An arginine on a surface loop, in the position of the catalytic finger typical of Rho GTPase activating proteins, marks this site on GTPase activating protein homolog 4 (mgp4) from Dictyostelium discoideum. The binder is a nanobody. Every structure and outcome here is computed, and none rests on a binding measurement.

Target sequence: IPIEEIMFKQKSKFPNLDIPYILVLLVNLIKKLDNGMGMKTEGIFRIPGHTSEVNALKKLINEQGEYQFPPDLYSIHPIASLLKLWLREMPQPLIPNYVYDKSLECQSIEEFIVFFKFLPASNQKIITYLAGFLNELVQPDNVVTSKMNLDNVAMVFAPSFLRCDSQDMILANVDREKTLVKLIIEGYLKLS

Starting nanobody: EVQLVESGGGLVQPGGSLRLSCAASGFTFDDYAMGWFRQAPGQEREFVAYITWDSGETDYSDSAKGRFTISRDNAKNTVYLQMNSLKPEDTGVYFCAAARSYYWRGDFYDYWGQGTQVTVSS

Backbone model:
């Protein structure tokens, strides 16, 4: 369902939250699990959650009105997988298709900001929130254990930020998509 | 140019076995998870199995679990699907695919082969 509809439906329970609660829930679970060491999990966001566990989590979240479940019953990998899946399943990508080609031309965060400021307000807030989380994820004291540096994280998250509509261009754009996501993560402070 | 070329399909009797191979080129094979999908006539393409880049994790659809085994040889840039105890319901075109991320959904796979036909009938 569209971001605007999600924000409308959640307003009664979360009137002060300006991004979808599911994103906050999943990010907070990642940070809280494993005694606060979830972001240090080896291969986080690269090692997949098992299909059955990801589907069970998705079903539980869709059926509960409060988005609550015991965090100690779930491992990191299904939660990380669900975060990427939820972003990918949105009707429109975070970086909308009408700016896809322009976004891949960016060589700096300043060039990205030129059109970022004209995106829907919800997209801007979600991108900024995720960029901040991913910037924290790739800090050296997490990477030494997780083995997921900036390059690795940008690679696996690019499909969650962008959608290439052309089968012929997927290979040509893989590295460019990764580069753009790296710029966003590194420059997240300038997005706000 | 990315190529994924499946082979090993054919006609087999119920209860028989086949081994599918998929030779990959044109990308860094070791960085990608590999998956097998199948499509019967008039049906949507469905997930069969995936294997991560380092063979550390595998998963299977409910229909494949216990009968099919996915494996890979990174030195040969090849992924395999060993299919045992084949049933008529396994009939279809089998595709191999490569993904950077999230591996059980076909829409997350970047590259696809052309497919190889598997027919299970008496």
């Amino acid at each position: 369902i569209p971001i605007e509809e999600i924000m409308f439906k959640q307003k009664s329970k979360f009137p002060n939250l300006d991004i979808p609660y599911i994103l906050v829930l999943l990010v907070n679970l990642i940070k809280k699990l494993d005694n606060g060491m979830g972001m240090k999990t080896e291969g986080i966001f690269r090692i997949p959650g098992h299909t059955s566990e990801v589907n069970a989590l998705k079903k539980l979240i869709n059926e509960q009105g409060e988005y609550q479940f015991p965090p100690d019953l779930y491992s990191i990998h299904p939660i990380a997988s669900l975060l990427k899946l939820w972003l990918r399943e949105m009707p429109q990508p975070l970086i909308p298709n009408y700016v896809y080609d322009k976004s891949l031309e960016c060589q700096s965060i300043e060039e990205f900001i030129v059109f970022f400021k004209f995106l829907p307000a919800s997209n801007q807030k979600i991108i900024t929130y995720l960029a901040g989380f991913l910037n924290e994820l790739v800090q050296p004291d997490n990477v030494v254990t997780s083995k997921m540096n900036l390059d690795n994280v940008a690679m696996v998250f690019a499909p969650s930020f962008l959608r290439c509509d052309s089968q012929d261009m997927i290979l040509a754009n893989v590295d460019r998509e990764k580069t753009l996501v790296k710029l966003i993560i590194e420059g997240y402070l300038k997005l706000s | 140019e990315v190529q994924l070329v499946e082979s090993g399909g054919g006609l087999v009797q119920p209860g028989g076995s086949l081994r599918l191979s998929c030779a990959a080129s044109g990308f860094t094979f070791d960085d990608y998870a590999m998956g097998w999908f199948r499509q019967a006539p008039g049906q949507e393409r469905e997930f069969v199995a995936y294997i991560t880049w380092d063979s550390g994790e595998t998963d299977y659809s409910d229909s494949a679990k216990g009968r099919f085994t996915i494996s890979r040889d990174n030195a040969k840039n090849t992924v395999y699907l060993q299919m045992n105890s084949l049933k008529p319901e396994d009939t279809g075109v089998y595709f191999c695919a490569a993904a950077r991320s999230y591996y059980w959904r076909g829409d997350f796979y970047d590259y696809w082969g052309q497919g190889t036909q598997v027919t299970v009938s008496s």

Numbering runs sequentially along each chain and follows no antibody scheme. Each variant is built from and compared with the template, the best design so far.

## Position 31 in CDR1

D31→E makes no appreciable predicted difference. The starting nanobody cannot be placed reliably on the target, and lengthening this acidic side chain by one carbon leaves the placement unresolved. The start remains the template.

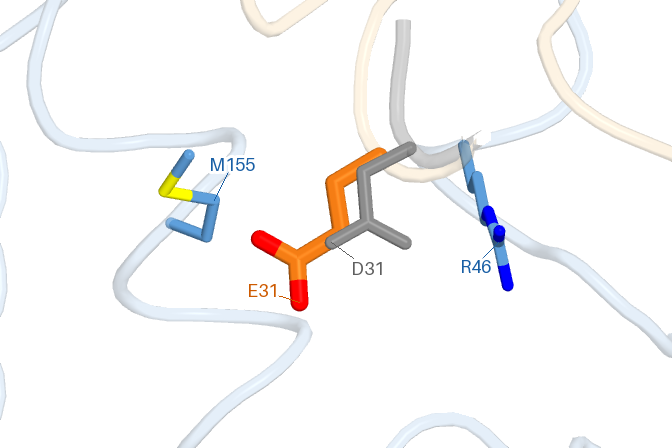
D31→E near target R46 and M155, with the old side chain gray, the new one orange and target residues blue. In every panel, a dashed line is a polar contact in that particular model; the text counts only contacts that most of the models share.

## Position 104 in CDR3

W104→T brings a large predicted gain and becomes the template. The nanobody now adopts a well-defined pose, with T104 resting against target T51. The tryptophan has no reliable contacts to compare, but its bulky ring plausibly keeps CDR3 from settling against a helix that accommodates the smaller threonine.

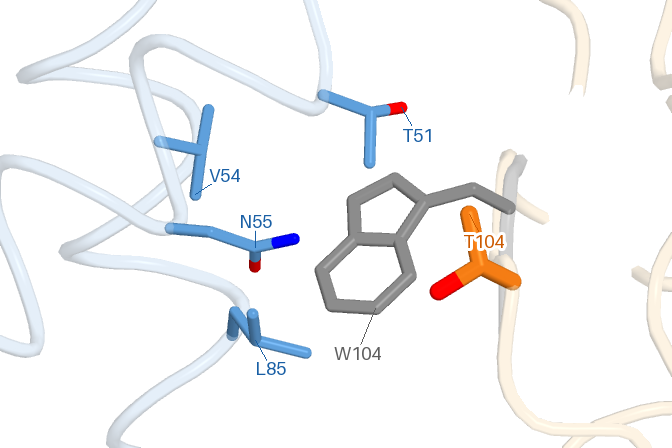
W104→T with target T51, V54, N55 and L85.

## Isoleucine at 59 in CDR2

D59→I causes a large predicted loss. The aspartate hydrogen bonds to both the backbone and the side chain of target T51. An isoleucine side chain can form neither bond, and the pose becomes uncertain, suggesting that these bonds help anchor CDR2.

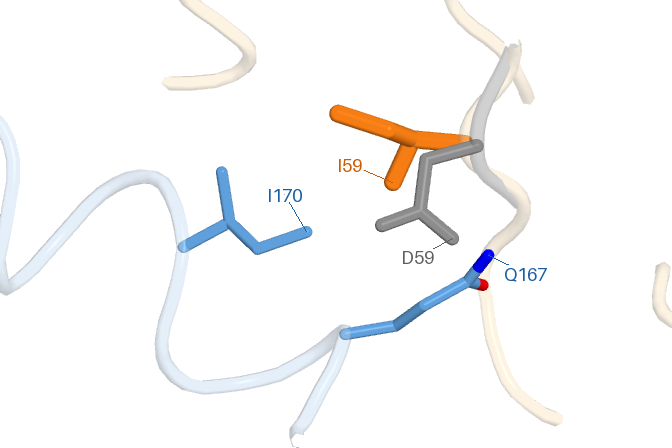
D59→I with target Q167 and I170, the old binder superimposed on the new pose.

## Asparagine at 101 in CDR3

With S101→N, the prediction stays level. Serine only grazes target K84, whereas asparagine hydrogen bonds to it and to the backbone of target V156. The new bonds may merely repay the cost of removing water from the amide. The template keeps serine.

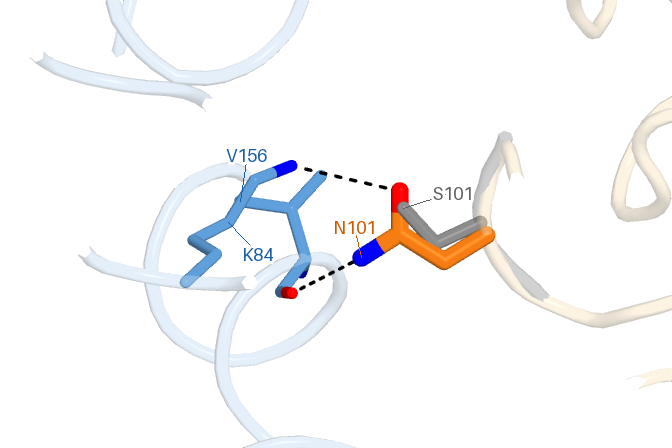
S101→N beside target K84 and V156.

## Glutamine at 101

S101→Q also yields neither a predicted gain nor a loss. Glutamine forms the same hydrogen bonds as asparagine and lies against target K84, while binder Y102 and Y111 gain contact with target S81 and L171, respectively. The added contacts do not improve the design, and the mutation is set aside.

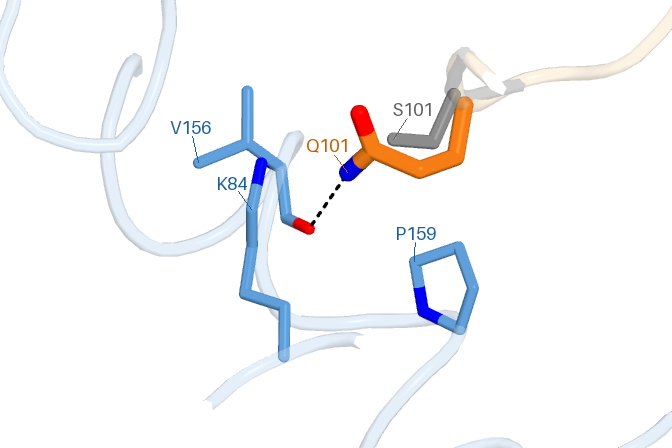
S101→Q among target K84, V156 and P159.

## Aspartate at 101

S101→D gives a predicted gain and is carried forward. Serine's marginal contact with target K84 becomes a salt bridge, and binder Y102 settles against target S81. Since the similarly sized asparagine is neutral, as is glutamine with the same Y102 contact, the negative charge is the likeliest cause.

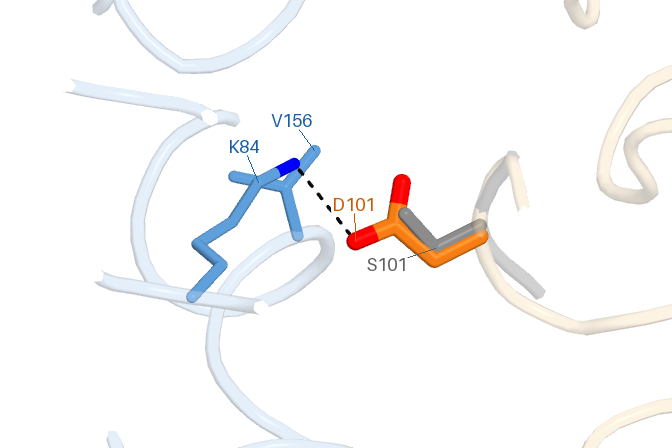
S101→D beside target K84 and V156.

## Position 54 in CDR2

D54→Q leaves the prediction about where it was and is not kept. The salt bridge to target R46 disappears, and glutamine finds no lasting partner. However, binder S55 now hydrogen bonds to R46 and binder E57 pairs with its charge, so the neighbors appear to compensate.

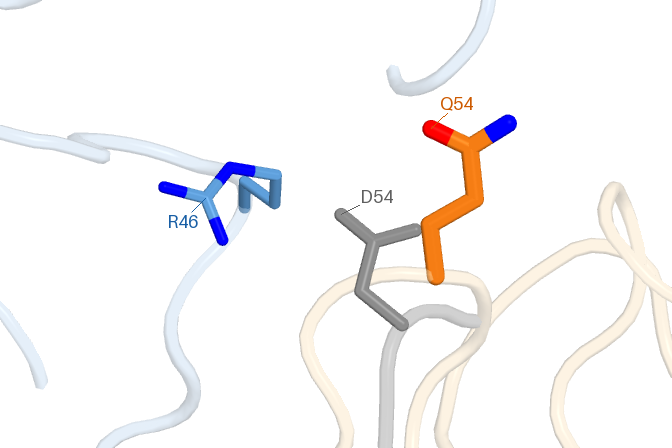
D54→Q and target R46.

## Position 100 in CDR3

A large predicted loss follows R100→Y. The arginine lies against target V174 and forms a salt bridge with target E177, while the tyrosine variant has no dependable placement. A long, flexible chain with a positive tip probably suits this mixed hydrophobic and acidic patch better than a rigid, neutral ring. R100 stays.

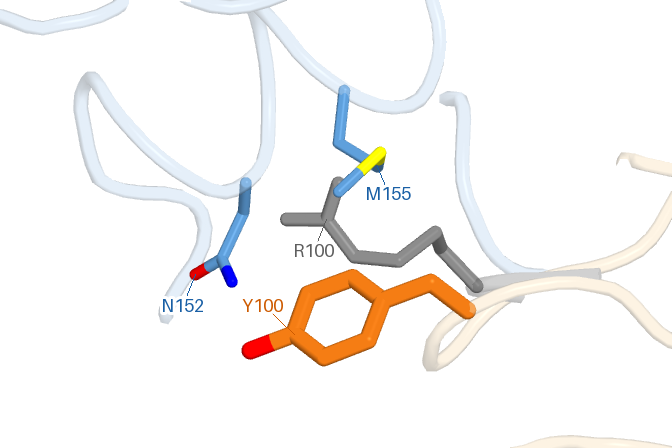
R100→Y with target N152 and M155, the old binder superimposed on the new pose.

## Position 108 in CDR3

F108→N produces a large predicted loss and is dropped. Phenylalanine sits against target R88 and E89, and with asparagine the complex is no longer well defined. Charged residues have nonpolar stems, which a broad ring likely covers better than a small amide can.

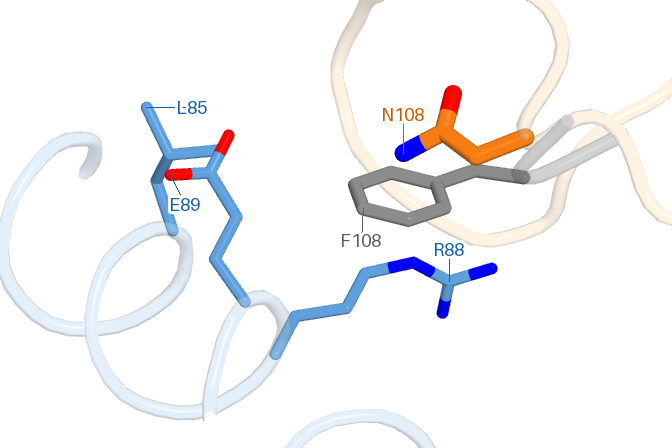
F108→N near target L85, R88 and E89.

## Phenylalanine at 32 in CDR1

Y32→F is predicted to be neutral, so the template stands. Tyrosine only brushes target L171 and V174, whereas phenylalanine makes firmer contact with L171. Changes elsewhere may cancel out: binder Y111 gains a hydrogen bond to the backbone of target Q167, but binder W53 loses contact with target R46, and binder R105 approaches the like charge of target K58.

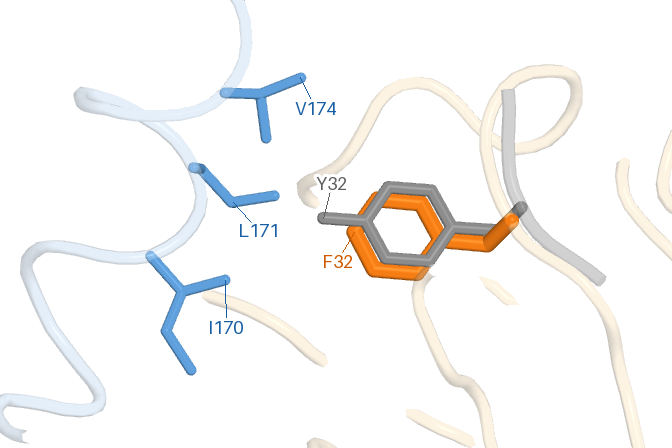
Y32→F with target I170, L171 and V174.

## Tryptophan at 32

Y32→W delivers a predicted gain and enters the template. Tryptophan replaces tyrosine's glancing contacts with a close fit against target L171, and the other contacts hold. Phenylalanine also reaches L171, so that contact alone is not the explanation. The larger ring may cover the leucine more fully without disturbing the rest of the interface.

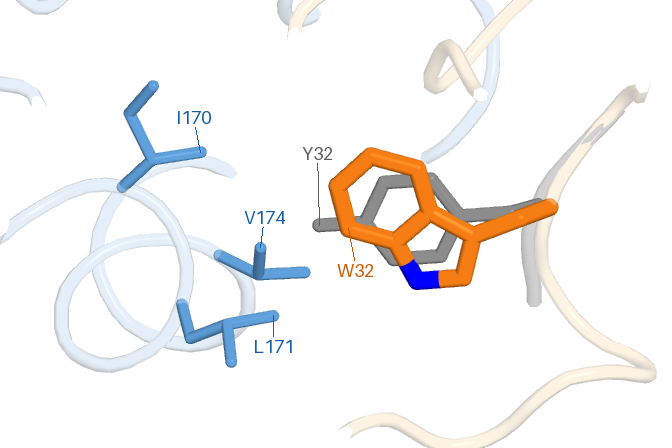
Y32→W with target I170, L171 and V174.

## Position 53 in CDR2

W53→E results in a predicted loss, and tryptophan is retained. Its ring leans on target R46 and V156, which glutamate scarcely reaches, and the variant also loses the salt bridge from binder D54 to R46. Although an acid might seem a natural partner for arginine, this position apparently benefits more from a broad ring.

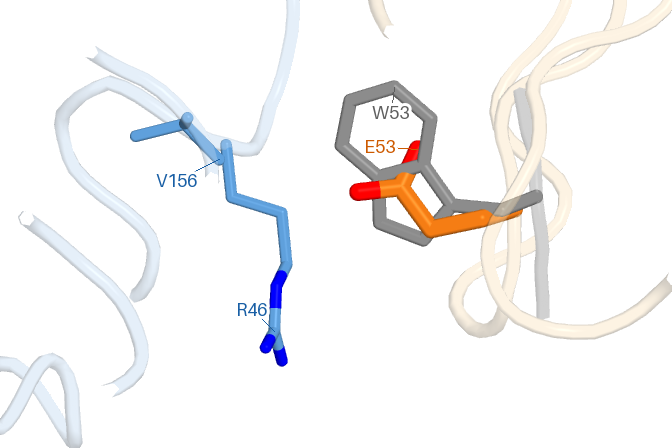
W53→E beside target R46 and V156.

## Position 57 in CDR2

E57→G has little predicted effect and is not adopted. Glutamate's contact with target P48 nearly vanishes, while binder W32, D54 and D59 pick up contacts with target I170, R46 and H50, respectively. Either the glutamate contributes little or these adjustments make up for it.

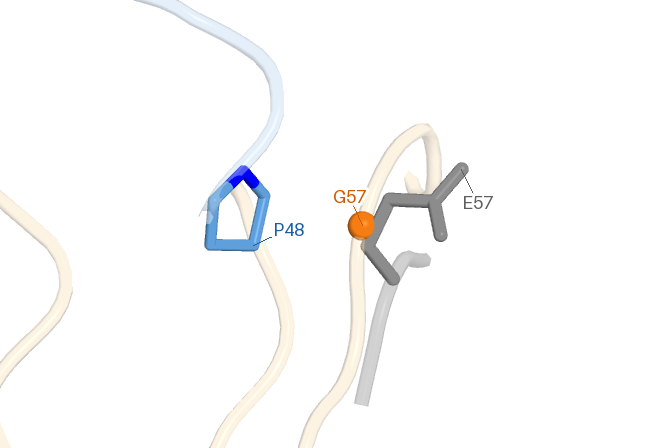
E57→G and target P48.

## Tyrosine at 59

For D59→Y, the predicted loss is large, and the template is unchanged. Tyrosine still touches target T51 and hydrogen bonds to target N55, but aspartate's hydrogen bonds to T51 are gone. Binder Y50 shifts from target P48 to T51, and binder W53 leaves target R46 and V156. Together with the isoleucine result, this suggests that a short hydrogen bond acceptor holds CDR2 in register.

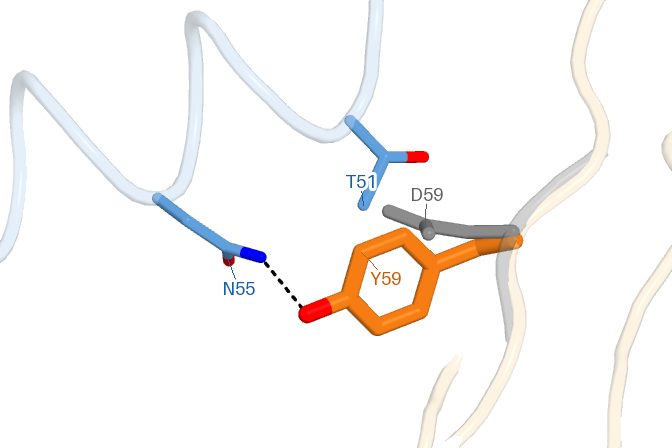
D59→Y near target T51 and N55.

## The resulting design

The best design overall combines W104→T, S101→D and Y32→W. It shows a large predicted gain over the start, with a confidently modelled interface.

Final sequence: EVQLVESGGGLVQPGGSLRLSCAASGFTFDDWAMGWFRQAPGQEREFVAYITWDSGETDYSDSAKGRFTISRDNAKNTVYLQMNSLKPEDTGVYFCAAARDYYTRGDFYDYWGQGTQVTVSS

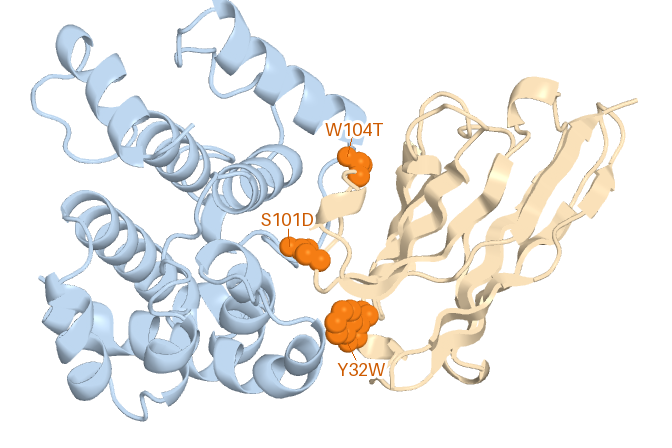
The whole final complex, with the target pale blue, the binder pale orange and side chains that differ from the start as orange spheres.

## What the predictions favor

In the binder's CDR3, the predictions favor a small threonine at 104 against target T51, an aspartate at 101 opposite target K84, an arginine at 100 beside target V174, and an aromatic ring at 108 over target R88 and E89. In CDR2, they favor aspartate at 59 to hydrogen bond with target T51, and tryptophan at 53 across target R46 and V156. In CDR1, tryptophan at 32 is the preferred partner for target L171. Binder positions 54 and 57 tolerate the mutations tried.

For predicted binding, the choices to avoid are tryptophan at 104, isoleucine or tyrosine at 59, tyrosine at 100, and smaller polar replacements for the rings at 53 and 108. Neutral amides at 101 add hydrogen bonds but do not match the predicted benefit of aspartate's charge.